The starting design was a 118-residue nanobody (VHH) modelled against a glutaredoxin from Brevibacillus.

Target sequence: MANTVIIYTQTTCGPCQEEKMWLTSQQVAFEDRDIRKNDAYFQEAISLGASMTPVTLIKKEDGEDIIIHGFDKEALKEALSL

Starting nanobody: QVQLQESGGGLVQAGGSLRLSCAASGSIDDDDVMGWYRQAPGKEREFVAAIYSEGITAYADSVKGRFTISRDNAKNTVYLQMNSLKPEDTAVYYCAVWNFLNPRERYWGQGTQVTVSS

In silico complex, binder last:
């Protein structure tokens, strides 16, 4: 099952780097959207209810989108069936 | 610590314009975002607009195209230009400073009343 994984980040965000390293170690492809580099990414993060980074949006092919706030390994494992 | 002082609120007729200002005192760094929220009586405080020091912005859908946020970094001051005002824009407008790297440190001003009459 193919999911789309988008992570909203900032360059200086330690937990963002930790999440990306962990996702890479799990061989999960993702798109990194730095909220400080593009108005559209900042707008998207705000629209998702972000008050922190990272925020992870998982788009399921056959289900509702999942939004995870912060680097929450257990939530990520559940959403990605890892 | 950051203290915020809003100004520019008032009474205006529908279709009119108003400009809010918010001056921050204390330490503001480049990672802080400044912005505006608003709260109408009996409703939750809602996001209006935000801006980073480099000019990256976001707006609530309800104000896009009518409101413009801007920032003077030298004065640590944020502005909200409100055009084409509607009665539903009536609220207390709060200036805020926060940081997406540390969400527990959000600072609020005292609020300024904006009233839009028909």

Residues are numbered sequentially along each chain, not by an antibody scheme. All structures and outcomes were computed: a model's rating of each predicted interface decided the comparison, and nothing was assayed.

The nanobody's CDR2 and nearby framework lay against a target helix carrying D39, F42, Q43 and I46. Binder residues D31 and E54 formed salt bridges with R36 in the target loop preceding it. In CDR3, F100 sat between that helix and the target's A50–T53 loop, while L101 reached the loop bearing Q10, T12 and C13. Each mutant was made from the incumbent, the best design so far, and compared with it. Mutations always refer to the binder.

## Mutant 1: Y52→D/L101→Y

Y52 in CDR2 had rested against target R36 and F42, and L101 against Q10, T12 and C13. The mutant scored far below the starting design, and the model could not place it with confidence. Losing a ring beside F42 or enlarging residue 101 could each have been responsible.

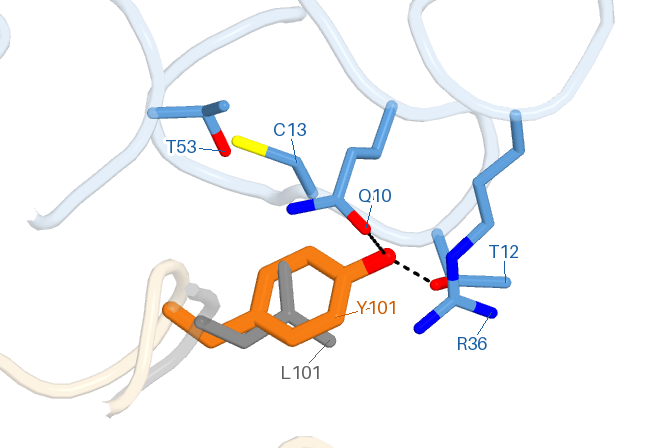
L101→Y near target Q10, T12 and C13, with the old side chain in gray, the new one in orange and target residues in blue. Throughout, dashed lines are the polar contacts of just the one model drawn; the text follows the consensus of the predictions, so the two can differ.

## Mutant 2: F100→W/R106→K

F100 had nestled among target I35, F42, I46 and A50–T53, with a backbone-to-backbone hydrogen bond to T53. R106, also in CDR3, had grazed S51. This pair ranked lower. W100 kept the old contacts and reached A45, but K106 had no lasting contact, and binder T57 lost its backbone hydrogen bond to D39. The larger ring may have shifted the nanobody.

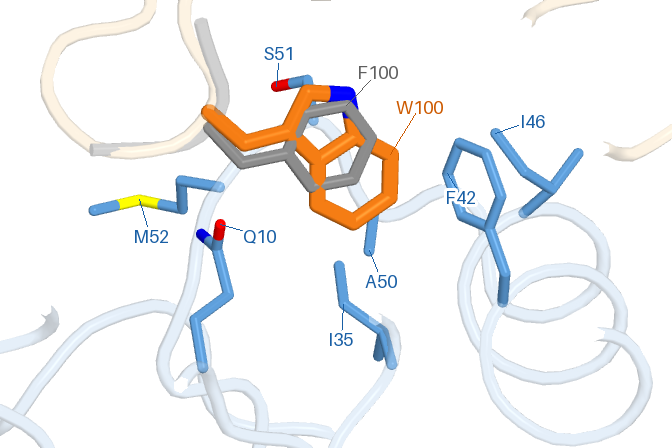
F100→W among target I35, F42, I46 and A50–M52.

## Mutant 3: Y52→F/W98→F

Y52 had touched target R36 and F42, while W98 in CDR3 had made no persistent contact. The mutant was predicted to bind better and became the incumbent.

F52 added target I35 to its contacts, and F98 stayed off the target. Binder S53 gained a hydrogen bond to R36 and E54 packed against it, although F100 left I46. Removing the hydroxyl plausibly suited the nonpolar surface of I35 and F42, but an indirect contribution from F98 could not be excluded.

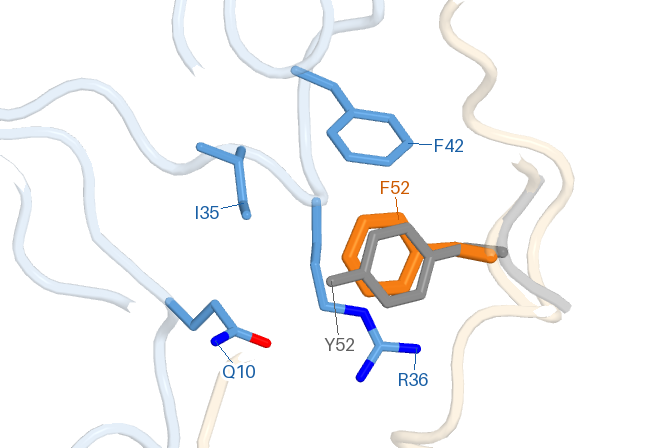
Y52→F beside target I35, R36 and F42.

## Mutant 4: F52→N/F100→L

Both phenylalanines had touched target I35 and F42, with F52 also meeting R36 and F100 the A50–T53 loop. By the model, the mutant was far less likely to bind. No reliable pose emerged. Replacing both rings with smaller side chains, one of them polar, probably left too little cover for the hydrophobic patch.

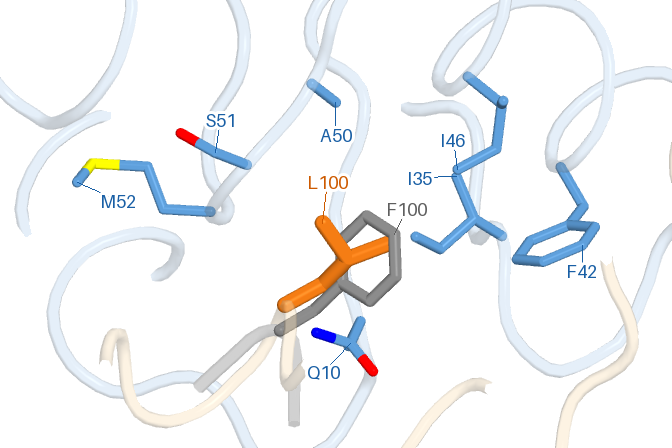
F100→L among target I35, F42, I46 and A50–M52.

## Mutant 5: T57→S/R104→K

T57 in CDR2 had made a backbone hydrogen bond to target D39, and R104 in CDR3 had no regular partner. The mutant ranked about level with the incumbent and was not kept. S57 preserved the bond, which presumably did not need threonine's methyl group, and K104 retained the positive charge without engaging the target.

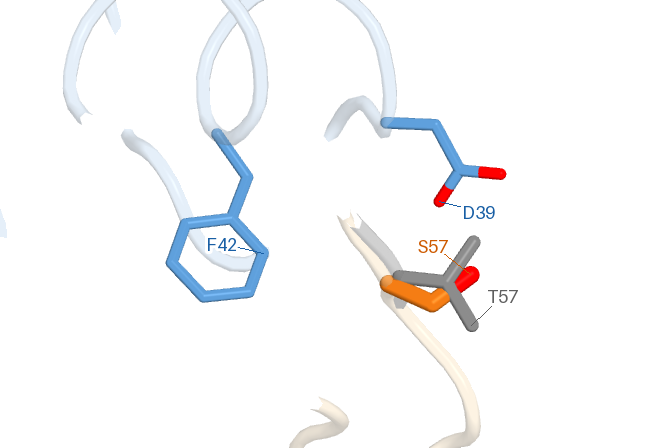
T57→S next to target D39 and F42.

## Mutant 6: G55→P/F100→Y

G55 in CDR2 had only brushed target D39, while F100 had occupied the pocket lined by I35, F42 and A50–M52. Together the mutations were predicted to weaken binding. Both new residues kept those contacts, but target R36 lost a salt bridge from binder D30 and the hydrogen bond from S53. Proline may have strained the CDR2 turn, or the added hydroxyl may have fitted the pocket poorly.

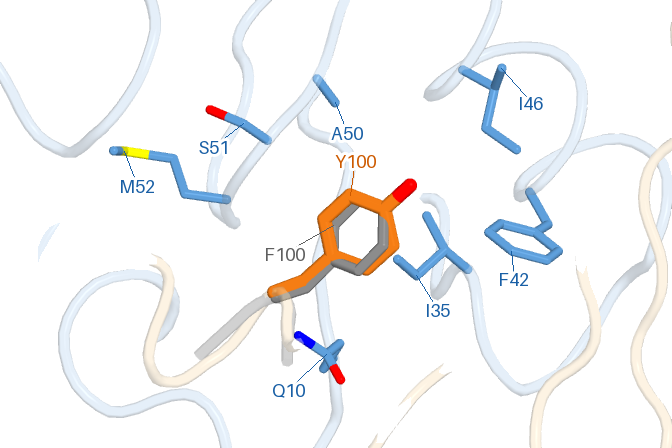
F100→Y with target I35, F42, I46 and A50–M52.

## Mutant 7: S53→E/I56→V

In CDR2, S53 had hydrogen-bonded to target R36, and I56 had spanned R36, N38, D39 and F42. The mutant scored below the incumbent. E53 found no stable partner despite the nearby arginine, and the shorter V56 no longer reached N38. Binder D30 also lost its salt bridge, though F100 regained I46. An extra acid apparently did not make up for the lost hydrogen bond and packing.

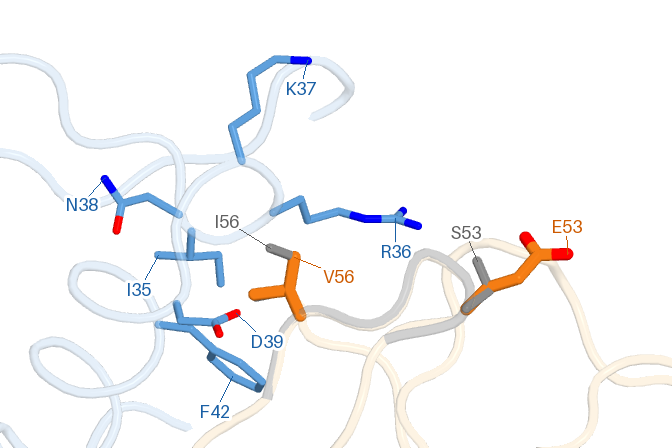
S53→E and I56→V along target I35–D39 and F42.

## Mutant 8: V33→T/F100→Y

V33 in CDR1 had made glancing contact with target F42, which F100 also touched from its pocket. This combination ranked far lower and gave no dependable pose. Both mutations brought hydroxyls toward a nonpolar surface, a possible cost that could not be divided between them.

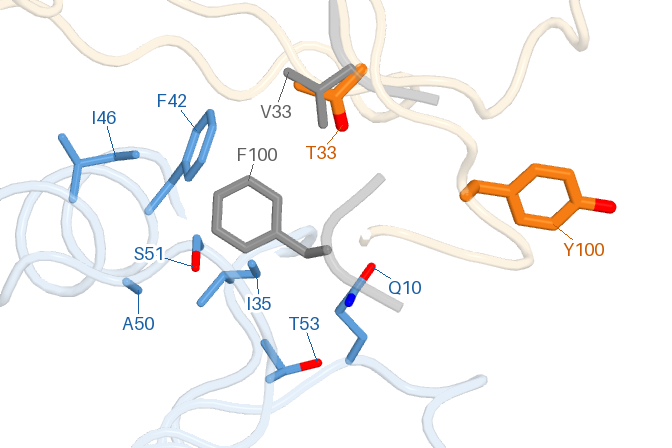
V33→T and F100→Y laid onto the incumbent's pose, near target I35, F42 and I46.

## Mutant 9: F52→L

F52 had packed against target I35, R36 and F42. Leucine was predicted to bind far worse. It still touched R36 and F42 but missed I35. The salt bridges from binder D30 and D31 to R36 disappeared, as did the S53 hydrogen bond, while D31 gained a backbone hydrogen bond to R36.

This single mutation suggested that hydrophobicity was not enough here. A flat ring probably both covered I35 and held R36 where its polar partners could reach it.

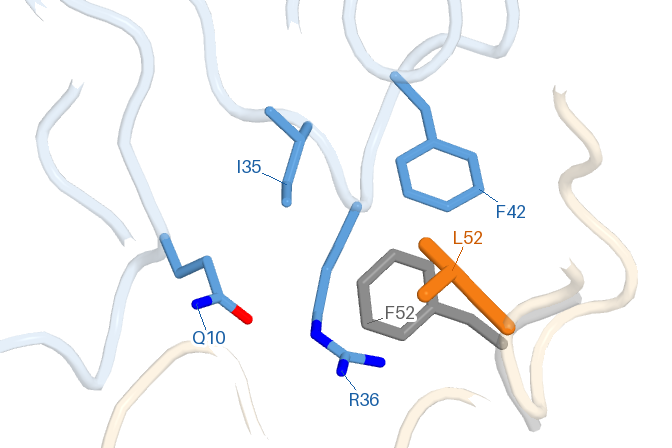
F52→L facing target I35, R36 and F42.

## Mutant 10: V33→A/F100→W

V33 had sat at the edge of target F42, with F100 in the adjoining pocket. The model judged the mutant less likely to bind. A33 fell out of contact, while W100 kept the pocket contacts and added I46. As in mutant 2, tryptophan's wider reach came with no overall gain, though the smaller residue 33 may have shared the cost.

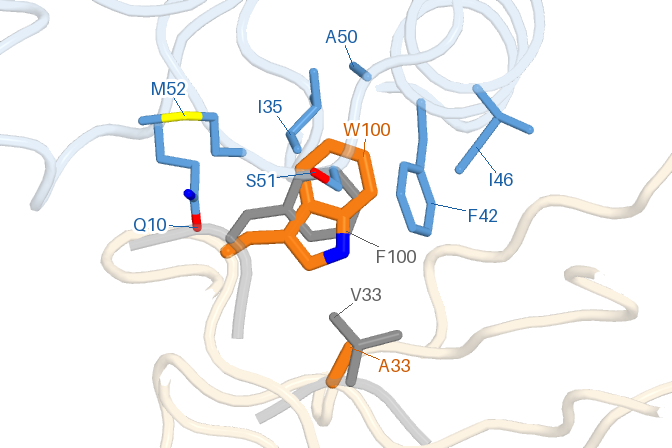
V33→A and F100→W around target I35, F42, I46 and A50–M52.

## Mutant 11: A58→S

A58 in CDR2 had lain against F42 and Q43 on the target helix. The serine mutant ranked lower. S58 kept both contacts and framework K64 gained a hydrogen bond to Q43, but binder S53 lost its bond to R36. A hydroxyl may have been unwelcome so close to the F42 ring.

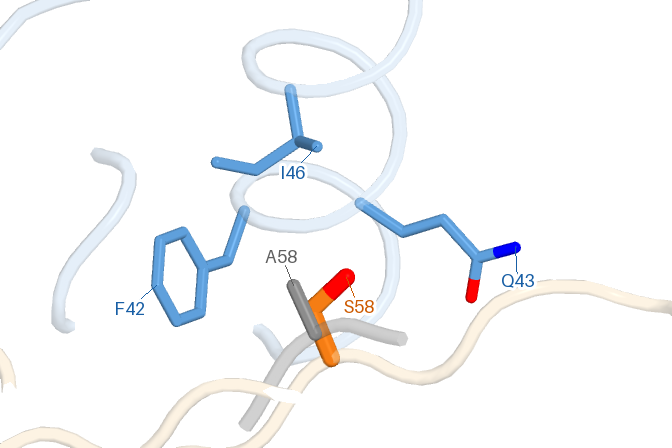
A58→S against target F42, Q43 and I46.

## Mutant 12: V33→I

V33 had only just reached target F42. Isoleucine was predicted to strengthen binding, and this mutant became the incumbent. I33 packed properly against F42, and binder F100 regained I46. The extra carbon likely filled a small gap while keeping the site nonpolar.

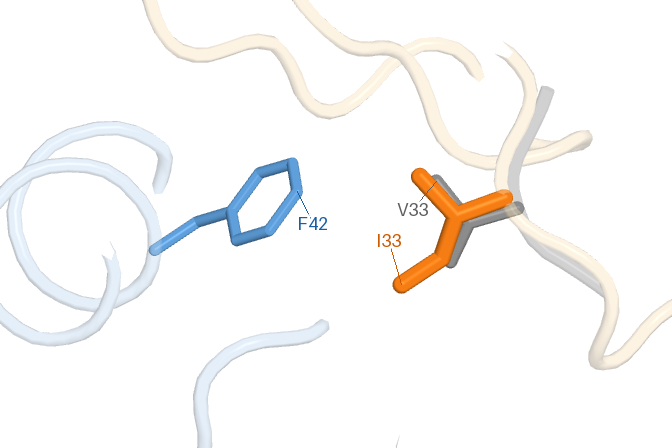
V33→I beside target F42.

## Mutant 13: T57→S/E105→R

T57 had held its backbone hydrogen bond to target D39, and E105 in CDR3 had no sustained contact. The mutant scored above the incumbent and replaced it.

S57 kept the bond, R105 stayed off the target, and F100 lost I46, so the contacts did not explain the gain. T57→S had been part of a neutral pair in mutant 5, hinting that the charge reversal mattered, perhaps through loop shape or long-range electrostatics. It was never tested alone.

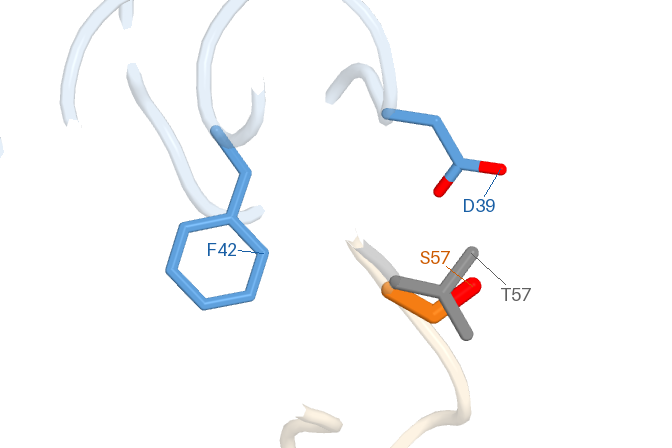
T57→S near target D39 and F42.

## Mutant 14: D32→Y/S57→T

D32 in CDR1 had made no consistent contact, while S57 had carried the bond to target D39. The mutant was predicted to bind much worse. Y32 found no partner, and T57 merely skimmed D39 and F42 without the bond. Binder A58 and F100 picked up I46 and L101 picked up T12, but F100 stopped packing against T53. Threonine had made the D39 bond in earlier designs, so Y32 may have disturbed the pose indirectly.

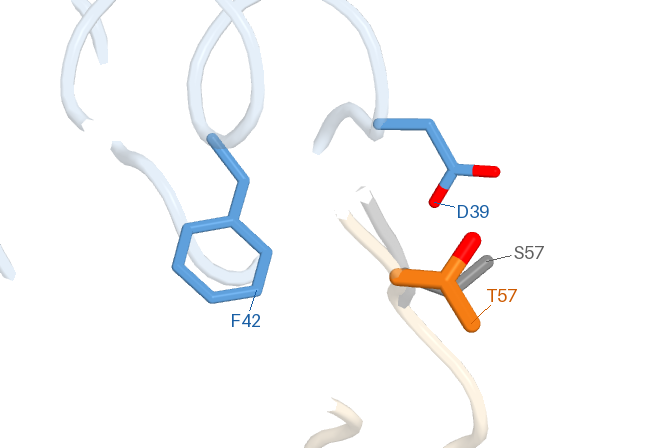
S57→T alongside target D39 and F42.

## Mutant 15: L101→V

L101 had touched target Q10 and C13. Valine left the ranking essentially unchanged, and the incumbent stayed. V101 kept Q10 but lost C13, while binder D30 formed a salt bridge with R36 and D31 a hydrogen bond with T12. Either these changes balanced out or the C13 contact was worth little.

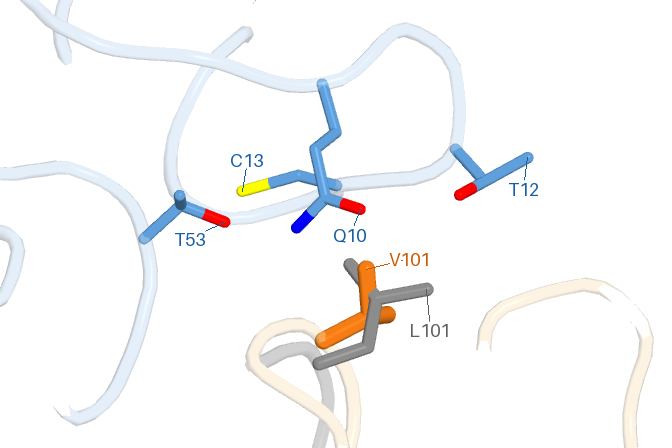
L101→V near target Q10, T12, C13 and T53.

## Mutant 16: D31→W/F100→Y

D31 in CDR1 had formed a salt bridge with target R36, and F100 had packed against I35 and A50–T53. The mutant scored far below the incumbent. W31 made no lasting contact. Y100 kept the pocket, touched F42 and added a hydrogen bond to the A50 backbone. The lost salt bridge was a plausible cause, although tyrosine at 100 had also appeared in other lower-ranked pairs.

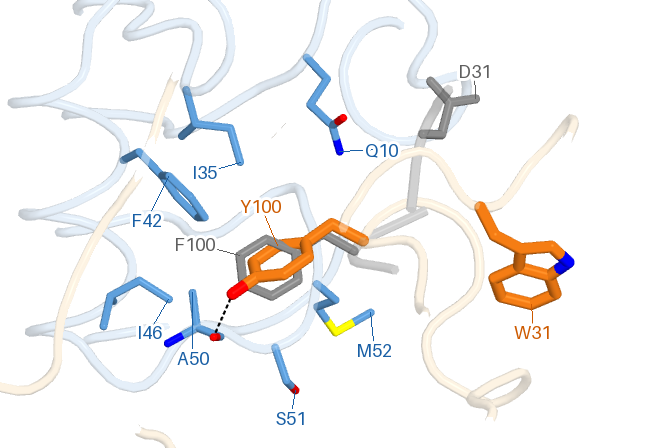
D31→W and F100→Y, with target I35, F42, I46 and A50–M52.

## The final design

Mutant 13 was the best design overall, carrying V33→I/Y52→F/T57→S/W98→F/E105→R. It ranked far above the start, and its interface was predicted with confidence.

Final nanobody: QVQLQESGGGLVQAGGSLRLSCAASGSIDDDDIMGWYRQAPGKEREFVAAIFSEGISAYADSVKGRFTISRDNAKNTVYLQMNSLKPEDTAVYYCAVFNFLNPRRRYWGQGTQVTVSS

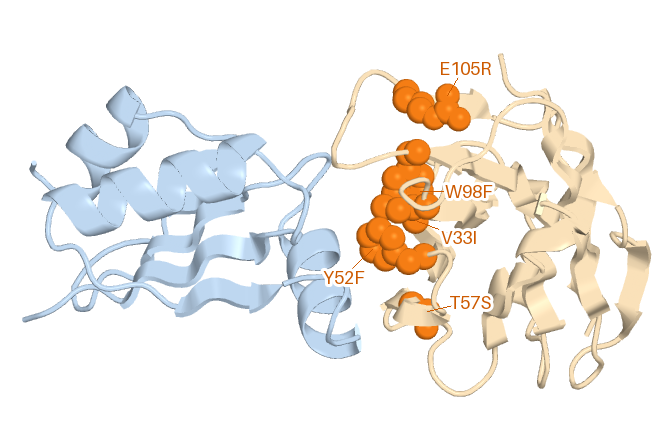
The final complex, with the target in pale blue, the binder in pale orange and side chains that differ from the start as orange spheres.

## What the target wants

The predictions favored close, nonpolar cover of target I35 and F42. That meant phenylalanine at binder position 52, isoleucine at 33 and alanine rather than serine at 58, with I56 alongside. They also favored F100 against the A50–T53 loop, its backbone bonded to T53. Every mutant with tryptophan, tyrosine or leucine there ranked lower, though each carried a second mutation.

Target R36 was the polar anchor. The best design surrounded it with acids at binder positions 31 and 54, a serine at 53 and a backbone hydrogen bond from D30. Position 57 held its backbone bond to D39 with serine or, in most designs, threonine, and position 101 accepted leucine or valine.

The predictions argued against removing the ring at 52, adding hydroxyls around F42 or disrupting the partners of R36. Extra contacts from bulkier side chains were no guarantee of a higher rank.